# Side-chain swaps in a nanobody against an archaeal winged helix protein

The target is an ArnR1-like winged helix-turn-helix domain-containing protein from Euryarchaeota: MTIGKTQVVERKSKGKVLDAMLESLQDLQWHSVEEIEEKSGLPEEKLASILSFFVDFDFISRAGEKSMAKITTLGLRFLALPRE

The starting binder is a nanobody (VHH) of 118 residues: QVQLQESGGGLVQAGGSLRLSCAASGTILSDLFVGWYRQAPGKEREFVATIDWVGDTKYADSVKGRFTISRDNAKNTVYLQMNSLKPEDTAVYYCAVLDYDDLLDIYWGQGTQVTVSS

Predicted starting complex, target first:
Amino acid sequence: MTIGKTQVVERKSKGKVLDAMLESLQDLQWHSVEEIEEKSGLPEEKLASILSFFVDFDFISRAGEKSMAKITTLGLRFLALPRE
Amino acid sequence: QVQLQESGGGLVQAGGSLRLSCAASGTILSDLFVGWYRQAPGKEREFVATIDWVGDTKYADSVKGRFTISRDNAKNTVYLQMNSLKPEDTAVYYCAVLDYDDLLDIYWGQGTQVTVSS
């Protein structure tokens, strides 16, 4: 089905990064930071800054000399917050 | 545009108390994670306390029992009550918010100086 010419589905770009991170992490297993970077599309240095804050906020755990991350239940709730 | 403004810093003797405020415009703090950080001269910025959107709090070990983060939703303001202050608490204190918009931006205030004399 074709959406109208004005592509009103020029969606809120809000939440695209969050949705990608949720998709990557929602199984509550360890994932490589490289995998998260690829799926989220975030630049490396921005992802590193965000993950540092996520550790501070108890959203994620880190392992493997920071090469691995696993989301906590609190982090999962944050990534799943409604986006309007 | 999100803007954060800290206030309440100053000079205080060890054992004293201060209450810092972080007032926001351009966003609603009650919907976000808000954190306090501090940076002493020659050191990296370090985590102090955070409050989430349901009001749950977390503290760095070095401040537990002495500092309390709270929020006044009517004033769109987050506070840091600092009791039993020590000289090692001397730093510029910053509030920060993690914006969950598409790019997961982090916004910082300008900072407020806290100096604790012995």

The site is a largely helical surface with a nonpolar centre, formed by target Leu18, Ile50, Phe53, Phe54, Phe57 and Phe78 and bordered by charged residues such as Lys46, Asp56 and Asp58. The nanobody meets it with all three binding loops, CDR1 to CDR3, and with framework residues Tyr37, Phe47 and Trp108. Numbering runs sequentially along each chain and follows no antibody scheme.

Every structure and outcome here comes from computation, and none has been measured. Each round alters the working design, the best so far, and is compared with it.

## Round 1: Tyr100Phe

Tyr100 in CDR3 rests against target Leu18, Phe78 and Arg83, and the swap removes its hydroxyl. Predicted binding is unchanged, so the starting sequence remains the working design. Phe100 keeps target Leu18 and meets Phe54 in place of the other partners, suggesting that one set of ring contacts can stand in for another.

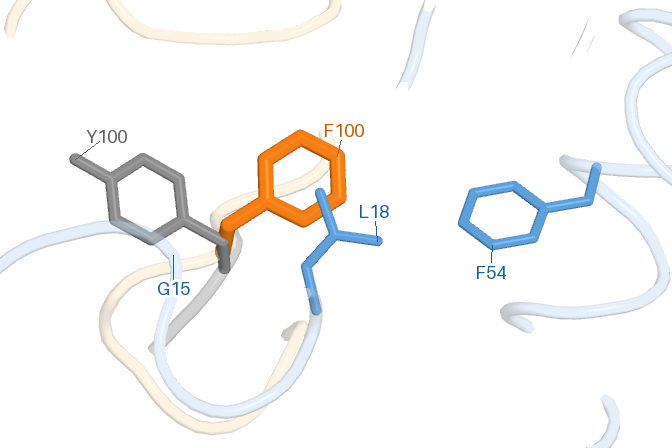
Tyr100Phe near target Gly15, Leu18 and Phe54 (blue), with the old side chain gray, the new one orange and the old binder laid onto the new pose. Only one of the repeated predictions is pictured each time, with dashes for its possible hydrogen bonds; the discussion ignores those that don't recur across predictions.

## Round 2: Lys58Tyr

Lys58 in CDR2 hydrogen-bonds to the backbone of target Asp56 and lies against target Asp58. With tyrosine in its place, the nanobody is predicted to bind worse, and lysine stays. The model cannot place this variant reliably. A bulky, rigid ring may be unable to reach the backbone as the flexible lysine does.

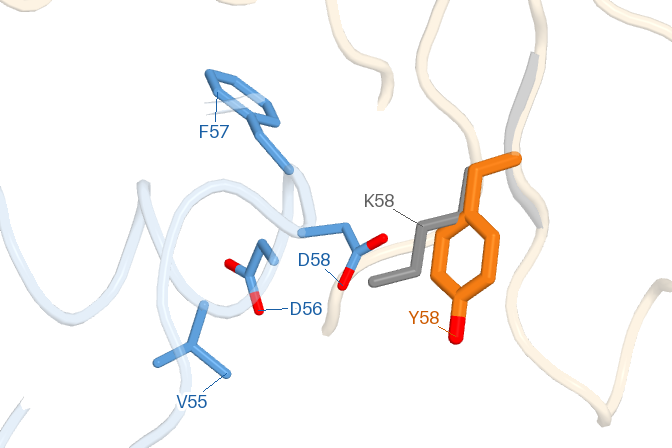
Lys58Tyr laid onto the earlier pose, beside target Val55, Asp56, Phe57 and Asp58.

## Round 3: Phe33His

Phe33 in CDR1 sits among target Phe57, Phe59, Leu74 and Phe78. Histidine, a smaller and more polar ring, is predicted to be tolerated, though it is not adopted. His33 retains only target Phe57 and Phe59, so a flat ring against these residues may be enough at this stage.

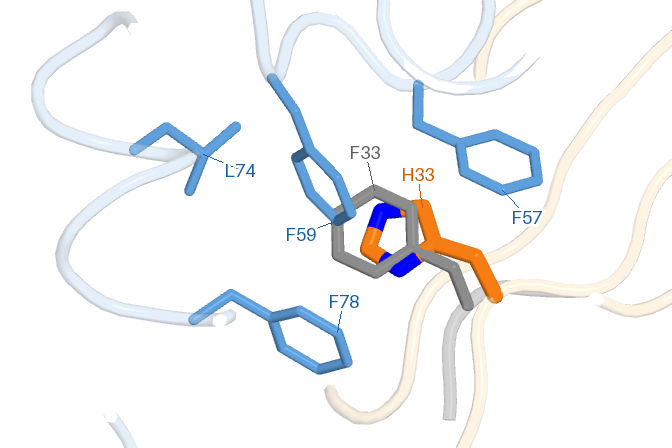
Phe33His with target Phe57, Phe59, Leu74 and Phe78.

## Round 4: Leu103Trp

Leu103 in CDR3 hydrogen-bonds to target Lys46 through its backbone. Enlarging it to tryptophan leaves predicted binding about the same, and leucine is retained. Trp103 preserves the bond and adds contact with target Val17. A backbone bond is open to many residue types, which may explain the indifference.

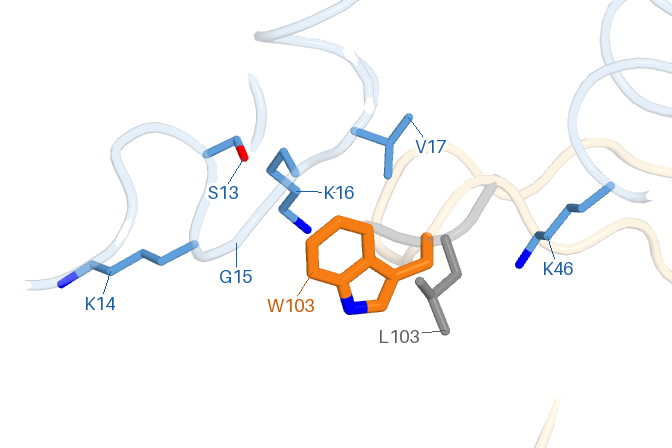
Leu103Trp beside target Ser13 through Val17 and Lys46.

## Round 5: Leu103Phe

The same binder leucine, with its backbone bond to target Lys46, now becomes phenylalanine. By the model, the variant is no more or less likely to bind, and the working design stands. Phe103 only grazes target Val17, Leu42 and Lys46. Even the backbone bond appears dispensable, so this position probably contributes little.

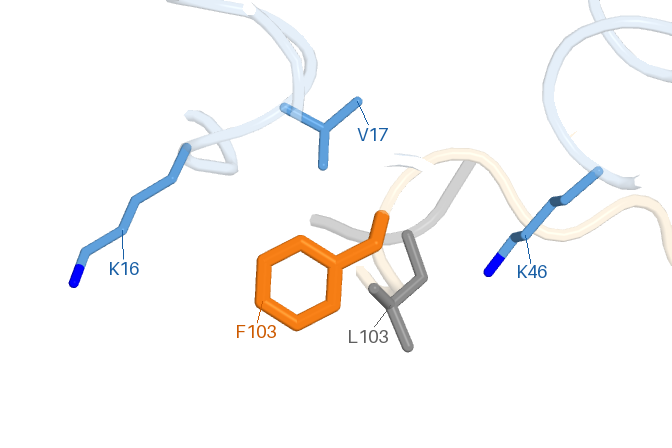
Leu103Phe with target Lys16, Val17 and Lys46.

## Round 6: Leu104Val

Leu104 in CDR3 nestles against target Val17, Leu18 and Ile50. Shortening it to valine is expected to have little effect on affinity, and the swap is not carried forward. Val104 reaches the same partners, suggesting that this aliphatic patch allows some latitude in size.

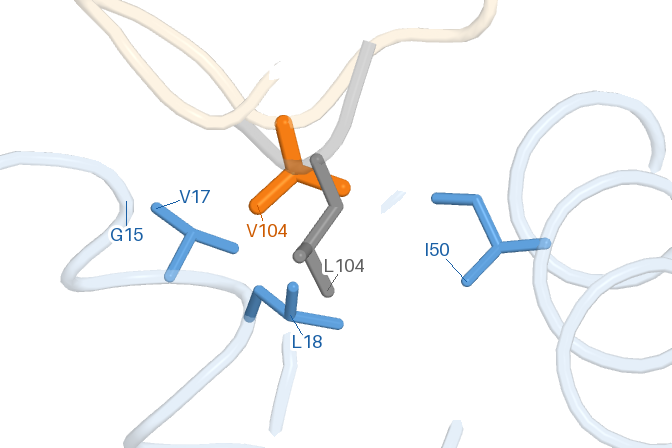
Leu104Val near target Gly15, Val17, Leu18 and Ile50, with the old binder laid onto the new pose.

## Round 7: Lys58Asn

Binder Lys58, which bonds to the backbone of target Asp56 and touches target Asp58, gives way to a short, neutral amide. Predicted binding is improved, and Asn58 enters the working design.

Asparagine keeps the backbone bond while giving up the contact with target Asp58. Nearby, binder Thr50 now touches target Asp56 and hydrogen-bonds to its backbone, and binder Phe33 reaches target Phe54. A compact donor may let CDR2 settle closer than lysine or tyrosine allows. Despite the acidic neighbours, a positive charge seems unnecessary.

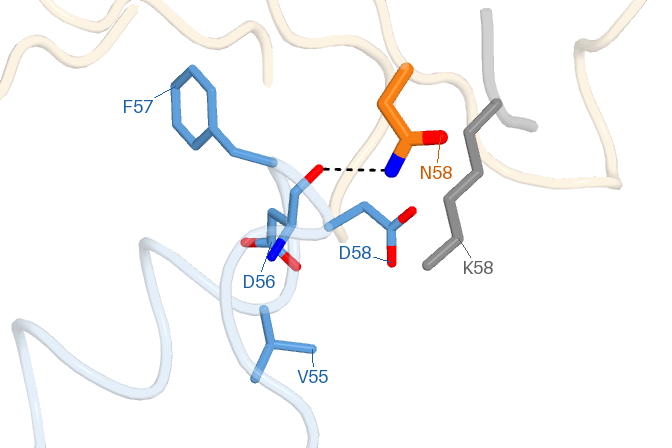
Lys58Asn with target Val55, Asp56, Phe57 and Asp58.

## Round 8: Asp31Glu + Thr50Val

Asp31 in CDR1, which only brushes target Lys12, is lengthened to glutamate. Thr50 in CDR2, which touches target Asp56 and Phe57 and bonds to the former's backbone, trades its hydroxyl for a methyl. The pair is expected to reduce affinity and is dropped.

Glu31 stays marginal, and Val50 keeps only target Phe57. Binder Phe33, Asp52 and Trp53 lose contact with target Phe54, Phe57 and Phe78, respectively. The missing hydrogen bond is a plausible cause, although neither swap is tested alone.

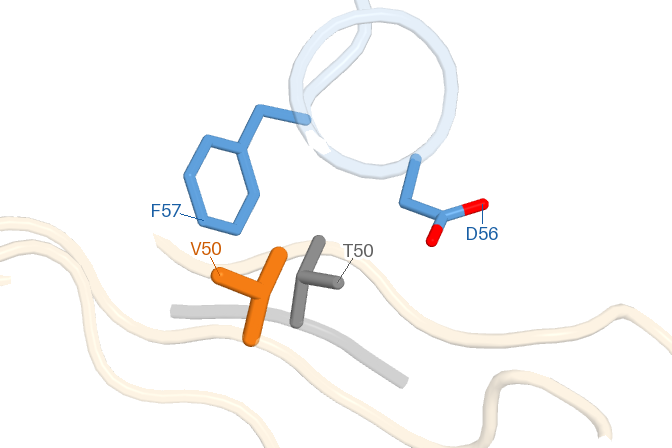
Thr50Val beside target Asp56 and Phe57.

## Round 9: Leu98Asn + Tyr100Phe

Both swaps fall in CDR3, where Leu98 contacts target Ile50, Phe53 and Phe54, and Tyr100 now contacts target Lys12, Gly15, Leu18 and Phe78. The variant is predicted to bind far worse and is set aside. No dependable arrangement of the complex emerges. An amide among nonpolar side chains would probably lose water without finding new hydrogen-bond partners, but this round alone cannot apportion the loss.

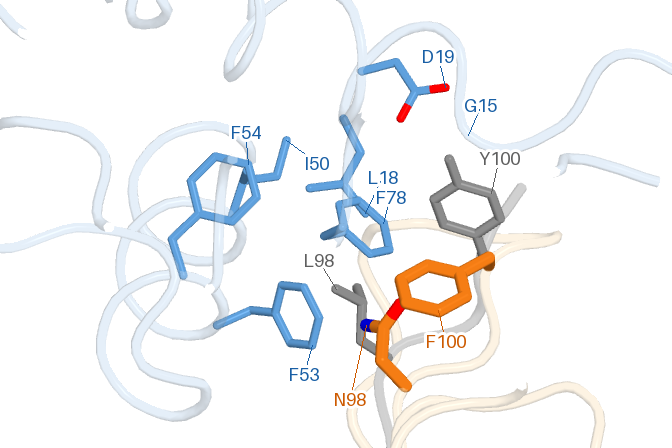
Leu98Asn + Tyr100Phe with target Gly15, Leu18, Asp19, Ile50, Phe53, Phe54 and Phe78.

## Round 10: Tyr100Phe

Binder Tyr100, lying against target Lys12, Gly15, Leu18 and Phe78, loses its hydroxyl as in round 1, this time with Asn58 present. Predicted binding is reduced, and tyrosine stays.

Phe100 touches target Leu18 and Arg83. Binder Trp53 also gains target Arg83, while binder Thr50 loses its bond to the backbone of target Asp56. The starting design lacks that bond, which may be why the same swap is neutral there. The loss is milder than in round 9, implying that Leu98Asn adds damage of its own.

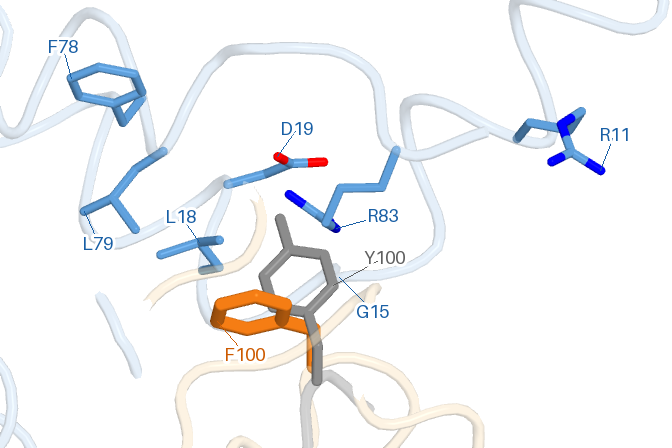
Tyr100Phe among target Arg11, Gly15, Leu18, Asp19, Phe78, Leu79 and Arg83.

## Round 11: Trp53Asp + Ile106Tyr

Trp53 in CDR2 leans on target Arg11 and Phe78, while Ile106 in CDR3 meets target Ser49, Ile50 and Phe53. Replacing them with aspartate and tyrosine is predicted to be severely damaging, and neither is kept. The variant's placement is uncertain. A charge beside target Phe78, crowding by the larger ring at binder position 106, or both could be responsible.

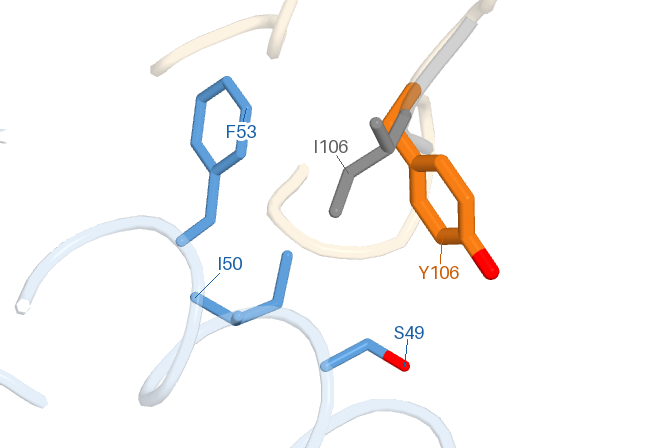
Ile106Tyr laid onto the earlier pose, beside target Ser49, Ile50 and Phe53.

## Round 12: Asp31Asn + Leu98Phe

Binder Asp31, in glancing contact with target Lys12, loses its charge. Binder Leu98, set against target Ile50, Phe53 and Phe54, becomes aromatic. Together the swaps are expected to enhance affinity, and both join the working design.

Asn31 has no lasting contact, whereas Phe98 lies against target Phe53 and Phe57. Binder Phe33 exchanges target Phe54 for Phe53, the binder's own Asp56 reaches target Leu74, and binder Asn58 touches target Asp58. In return, binder Tyr37 leaves target Phe53, and binder Asp105 loses its salt bridge to target Lys46. Extending the aromatic cluster is the likelier source of the gain, though a contribution from Asn31 cannot be excluded.

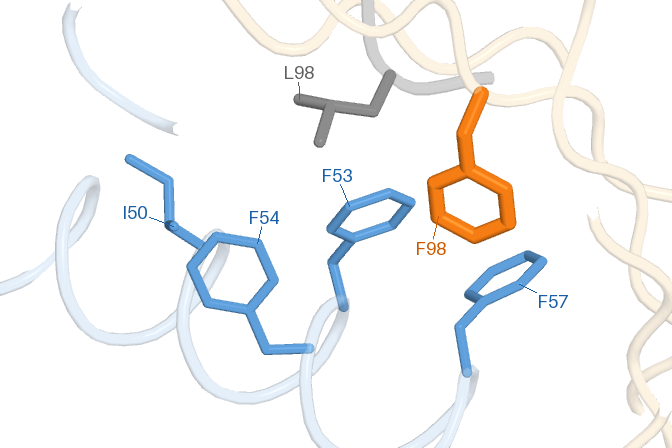
Leu98Phe with target Ile50, Phe53, Phe54 and Phe57.

## Round 13: Phe33Asp + Tyr100His

Binder Phe33 now contacts target Phe53, Phe57, Phe59 and Phe78. Binder Tyr100 touches target Gly15, Leu18, Asp19, Phe53 and Phe78, and hydrogen-bonds to the side chain and backbone of that aspartate. With Asp33 and His100, the nanobody is far less likely to bind, by the model, and the pair is discarded.

There is no trustworthy structure to inspect. A carboxylate should be costly to bury among phenylalanines, and histidine may be too short to reach target Asp19, but the effects are not separated.

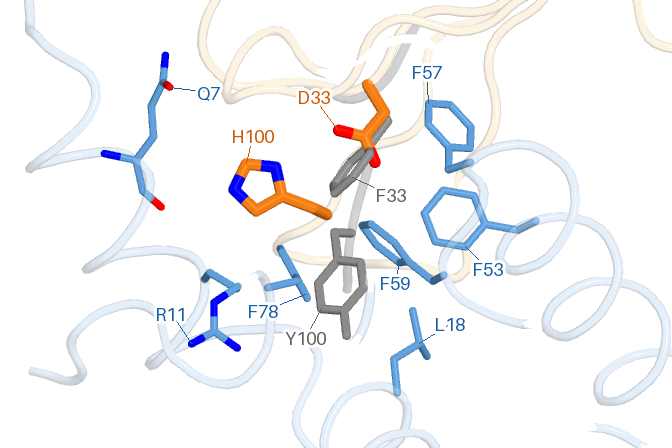
Phe33Asp + Tyr100His laid onto the earlier pose, with target residues including Leu18, Phe53, Phe57, Phe59 and Phe78.

## Round 14: Phe33Tyr + Asp101Pro

Binder Phe33 gains a hydroxyl within its cluster of target phenylalanines, and CDR3 Asp101, which touches target Lys14, becomes proline. Predicted binding is sharply reduced, so the working design stays as it is.

The nanobody docks differently, with Tyr33 against target Phe59, Phe78 and Leu81, and Pro101 against target Gly15. Since histidine is tolerated in round 3, tyrosine's length may matter more than its polarity. Proline could equally be at fault by constraining the loop.

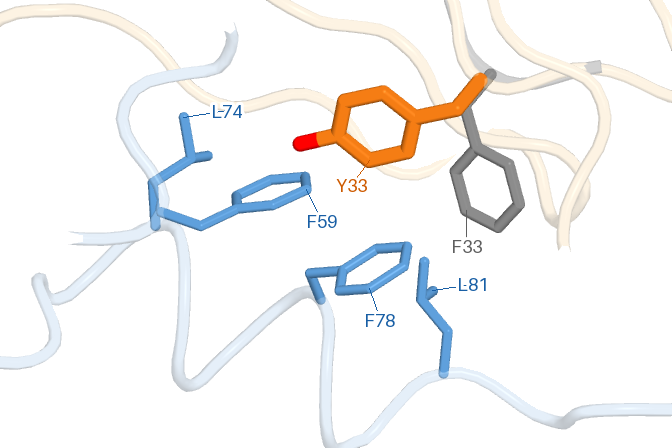
Phe33Tyr near target Phe59, Leu74, Phe78 and Leu81, with the old binder laid onto the new pose.

## Round 15: Phe98Ser

Binder Phe98, whose ring meets target Phe53 and Phe57, is replaced by a small, polar serine. This variant is predicted to bind much worse and is not kept.

Ser98 still touches both rings, but the nanobody shifts. Binder Phe33 loses target Phe53, Tyr37 loses its hydrogen bond to target Asp56, and Phe47 moves from target Asp56 to Asp58. Binder Asp52 gains target Leu81, and Trp53 bonds to the backbone of target Pro82, apparently without compensating. Nonpolar bulk at position 98 seems to hold the surrounding interface in register.

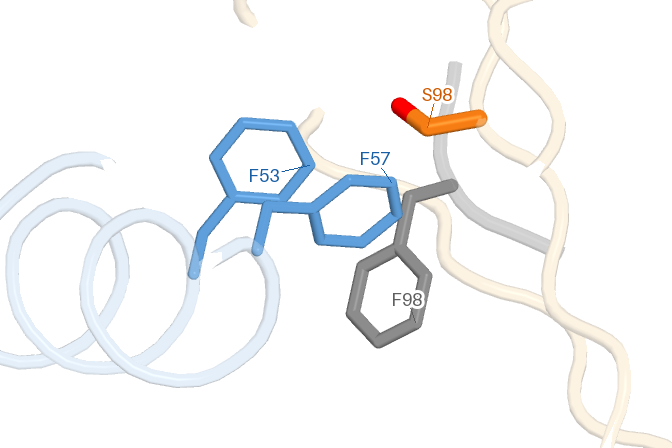
Phe98Ser beside target Phe53 and Phe57.

## Round 16: Thr50Ile + Tyr100Ser

Binder Thr50 bonds to the backbone of target Asp56 and touches target Phe57. Binder Tyr100 bonds to target Asp19 while lying against target Gly15, Leu18, Phe53 and Phe78. Swapping them for isoleucine and serine is expected to reduce affinity greatly, and both originals remain.

The model settles on no convincing complex. Isoleucine has no hydroxyl to offer, and serine lacks tyrosine's ring and reach, so either swap could contribute.

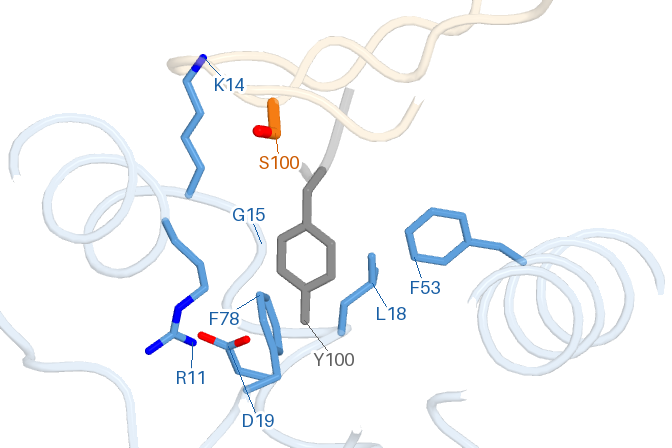
Tyr100Ser laid onto the earlier pose, with target residues including Gly15, Leu18, Asp19, Phe53 and Phe78.

## Round 17: Phe98Glu

Glutamate replaces binder Phe98 at its contact with target Phe53 and Phe57. The swap is predicted to be highly damaging and is rejected. Although the variant cannot be positioned with confidence, the result agrees with those for serine and, less directly, asparagine: this aromatic patch probably offers nothing to repay the desolvation of a polar or charged group.

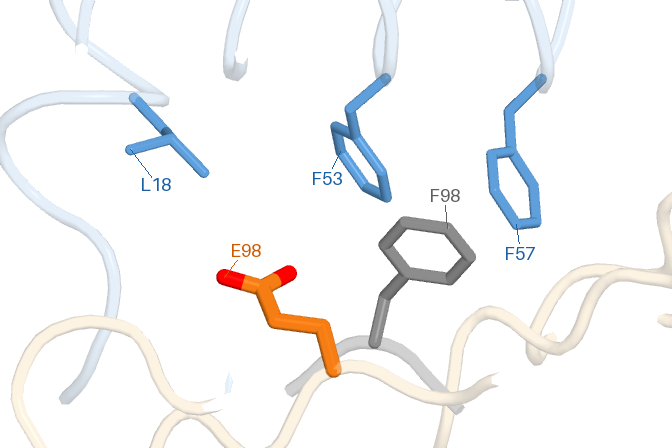
Phe98Glu laid onto the earlier pose, beside target Leu18, Phe53 and Phe57.

## Round 18: Trp53Lys

Binder Trp53, now resting on target Phe78 and Leu81, becomes a flexible, positively charged lysine. By the model, binding is much less likely, and the swap is dropped. The new contacts cannot be read reliably. Together with the aspartate in round 11, which comes with a second swap, the result suggests that charge is poorly suited to this nonpolar edge.

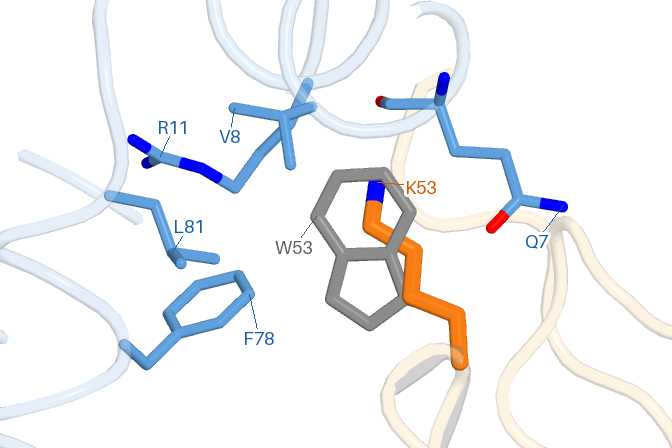
Trp53Lys laid onto the earlier pose, with target Gln7, Val8, Arg11, Phe78 and Leu81.

## Round 19: Trp53Leu

The same binder tryptophan, against target Phe78 and Leu81, becomes a smaller, aliphatic leucine. The swap is predicted to be advantageous and is carried forward.

Leu53 makes only light contact with target Phe78, while its neighbour Val54 now meets target Leu81. A smaller side chain that remains nonpolar may let CDR2 fit more comfortably, though the contacts alone do not fully explain the gain.

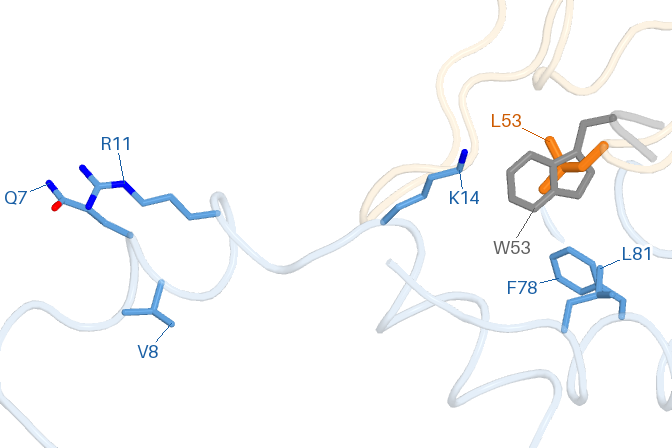
Trp53Leu with target Gln7, Val8, Arg11, Lys14, Phe78 and Leu81.

## The resulting design: Asp31Asn + Trp53Leu + Lys58Asn + Leu98Phe

The best design overall is the one from round 19: QVQLQESGGGLVQAGGSLRLSCAASGTILSNLFVGWYRQAPGKEREFVATIDLVGDTNYADSVKGRFTISRDNAKNTVYLQMNSLKPEDTAVYYCAVFDYDDLLDIYWGQGTQVTVSS

It is predicted to bind far better than the starting nanobody, and its interface is modelled with confidence.

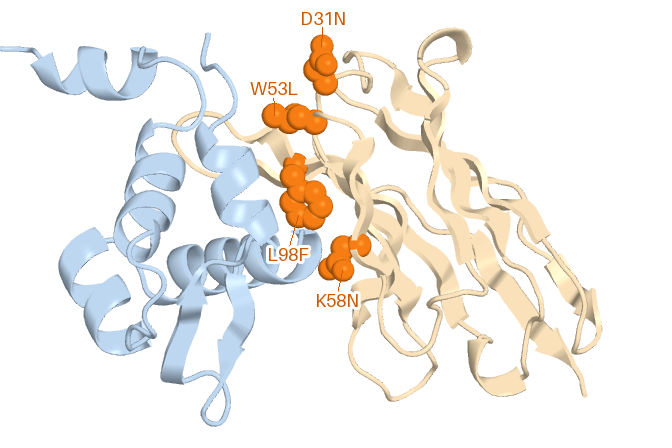
The whole final complex, with the target pale blue, the binder pale orange and the side chains that differ from the start as orange spheres.

## What this target wants from a binder

The predictions favor an aromatic centre. Binder Phe33 and Phe98 share target Phe53 and Phe57, with Phe33 extending to target Phe59 and Phe78. Binder Tyr100 combines ring packing with hydrogen bonding to target Asp19. Beside them, an aliphatic residue at binder position 104 covers target Leu18 and Ile50.

Around target Asp56, the predictions favor compact, neutral hydrogen bonders. Binder Thr50 and Asn58 engage its backbone, supported by framework Tyr37 and Phe47. Near target Phe78 and Leu81, they favor modest nonpolar side chains, as in binder Leu53 and Val54. The binder's Asp56 forms a salt bridge with target Arg77, though no swap tests its value. Binder position 103 accepts large rings without predicted benefit, and position 31 makes little contact.

The clearest things to avoid, by the model, are serine or glutamate at binder position 98, lysine at 53, tyrosine at 58, and removal of the Tyr100 hydroxyl once Asn58 is present. Paired swaps also caution, less firmly, against a charged or longer side chain at 33 and against losing the hydroxyl at 50.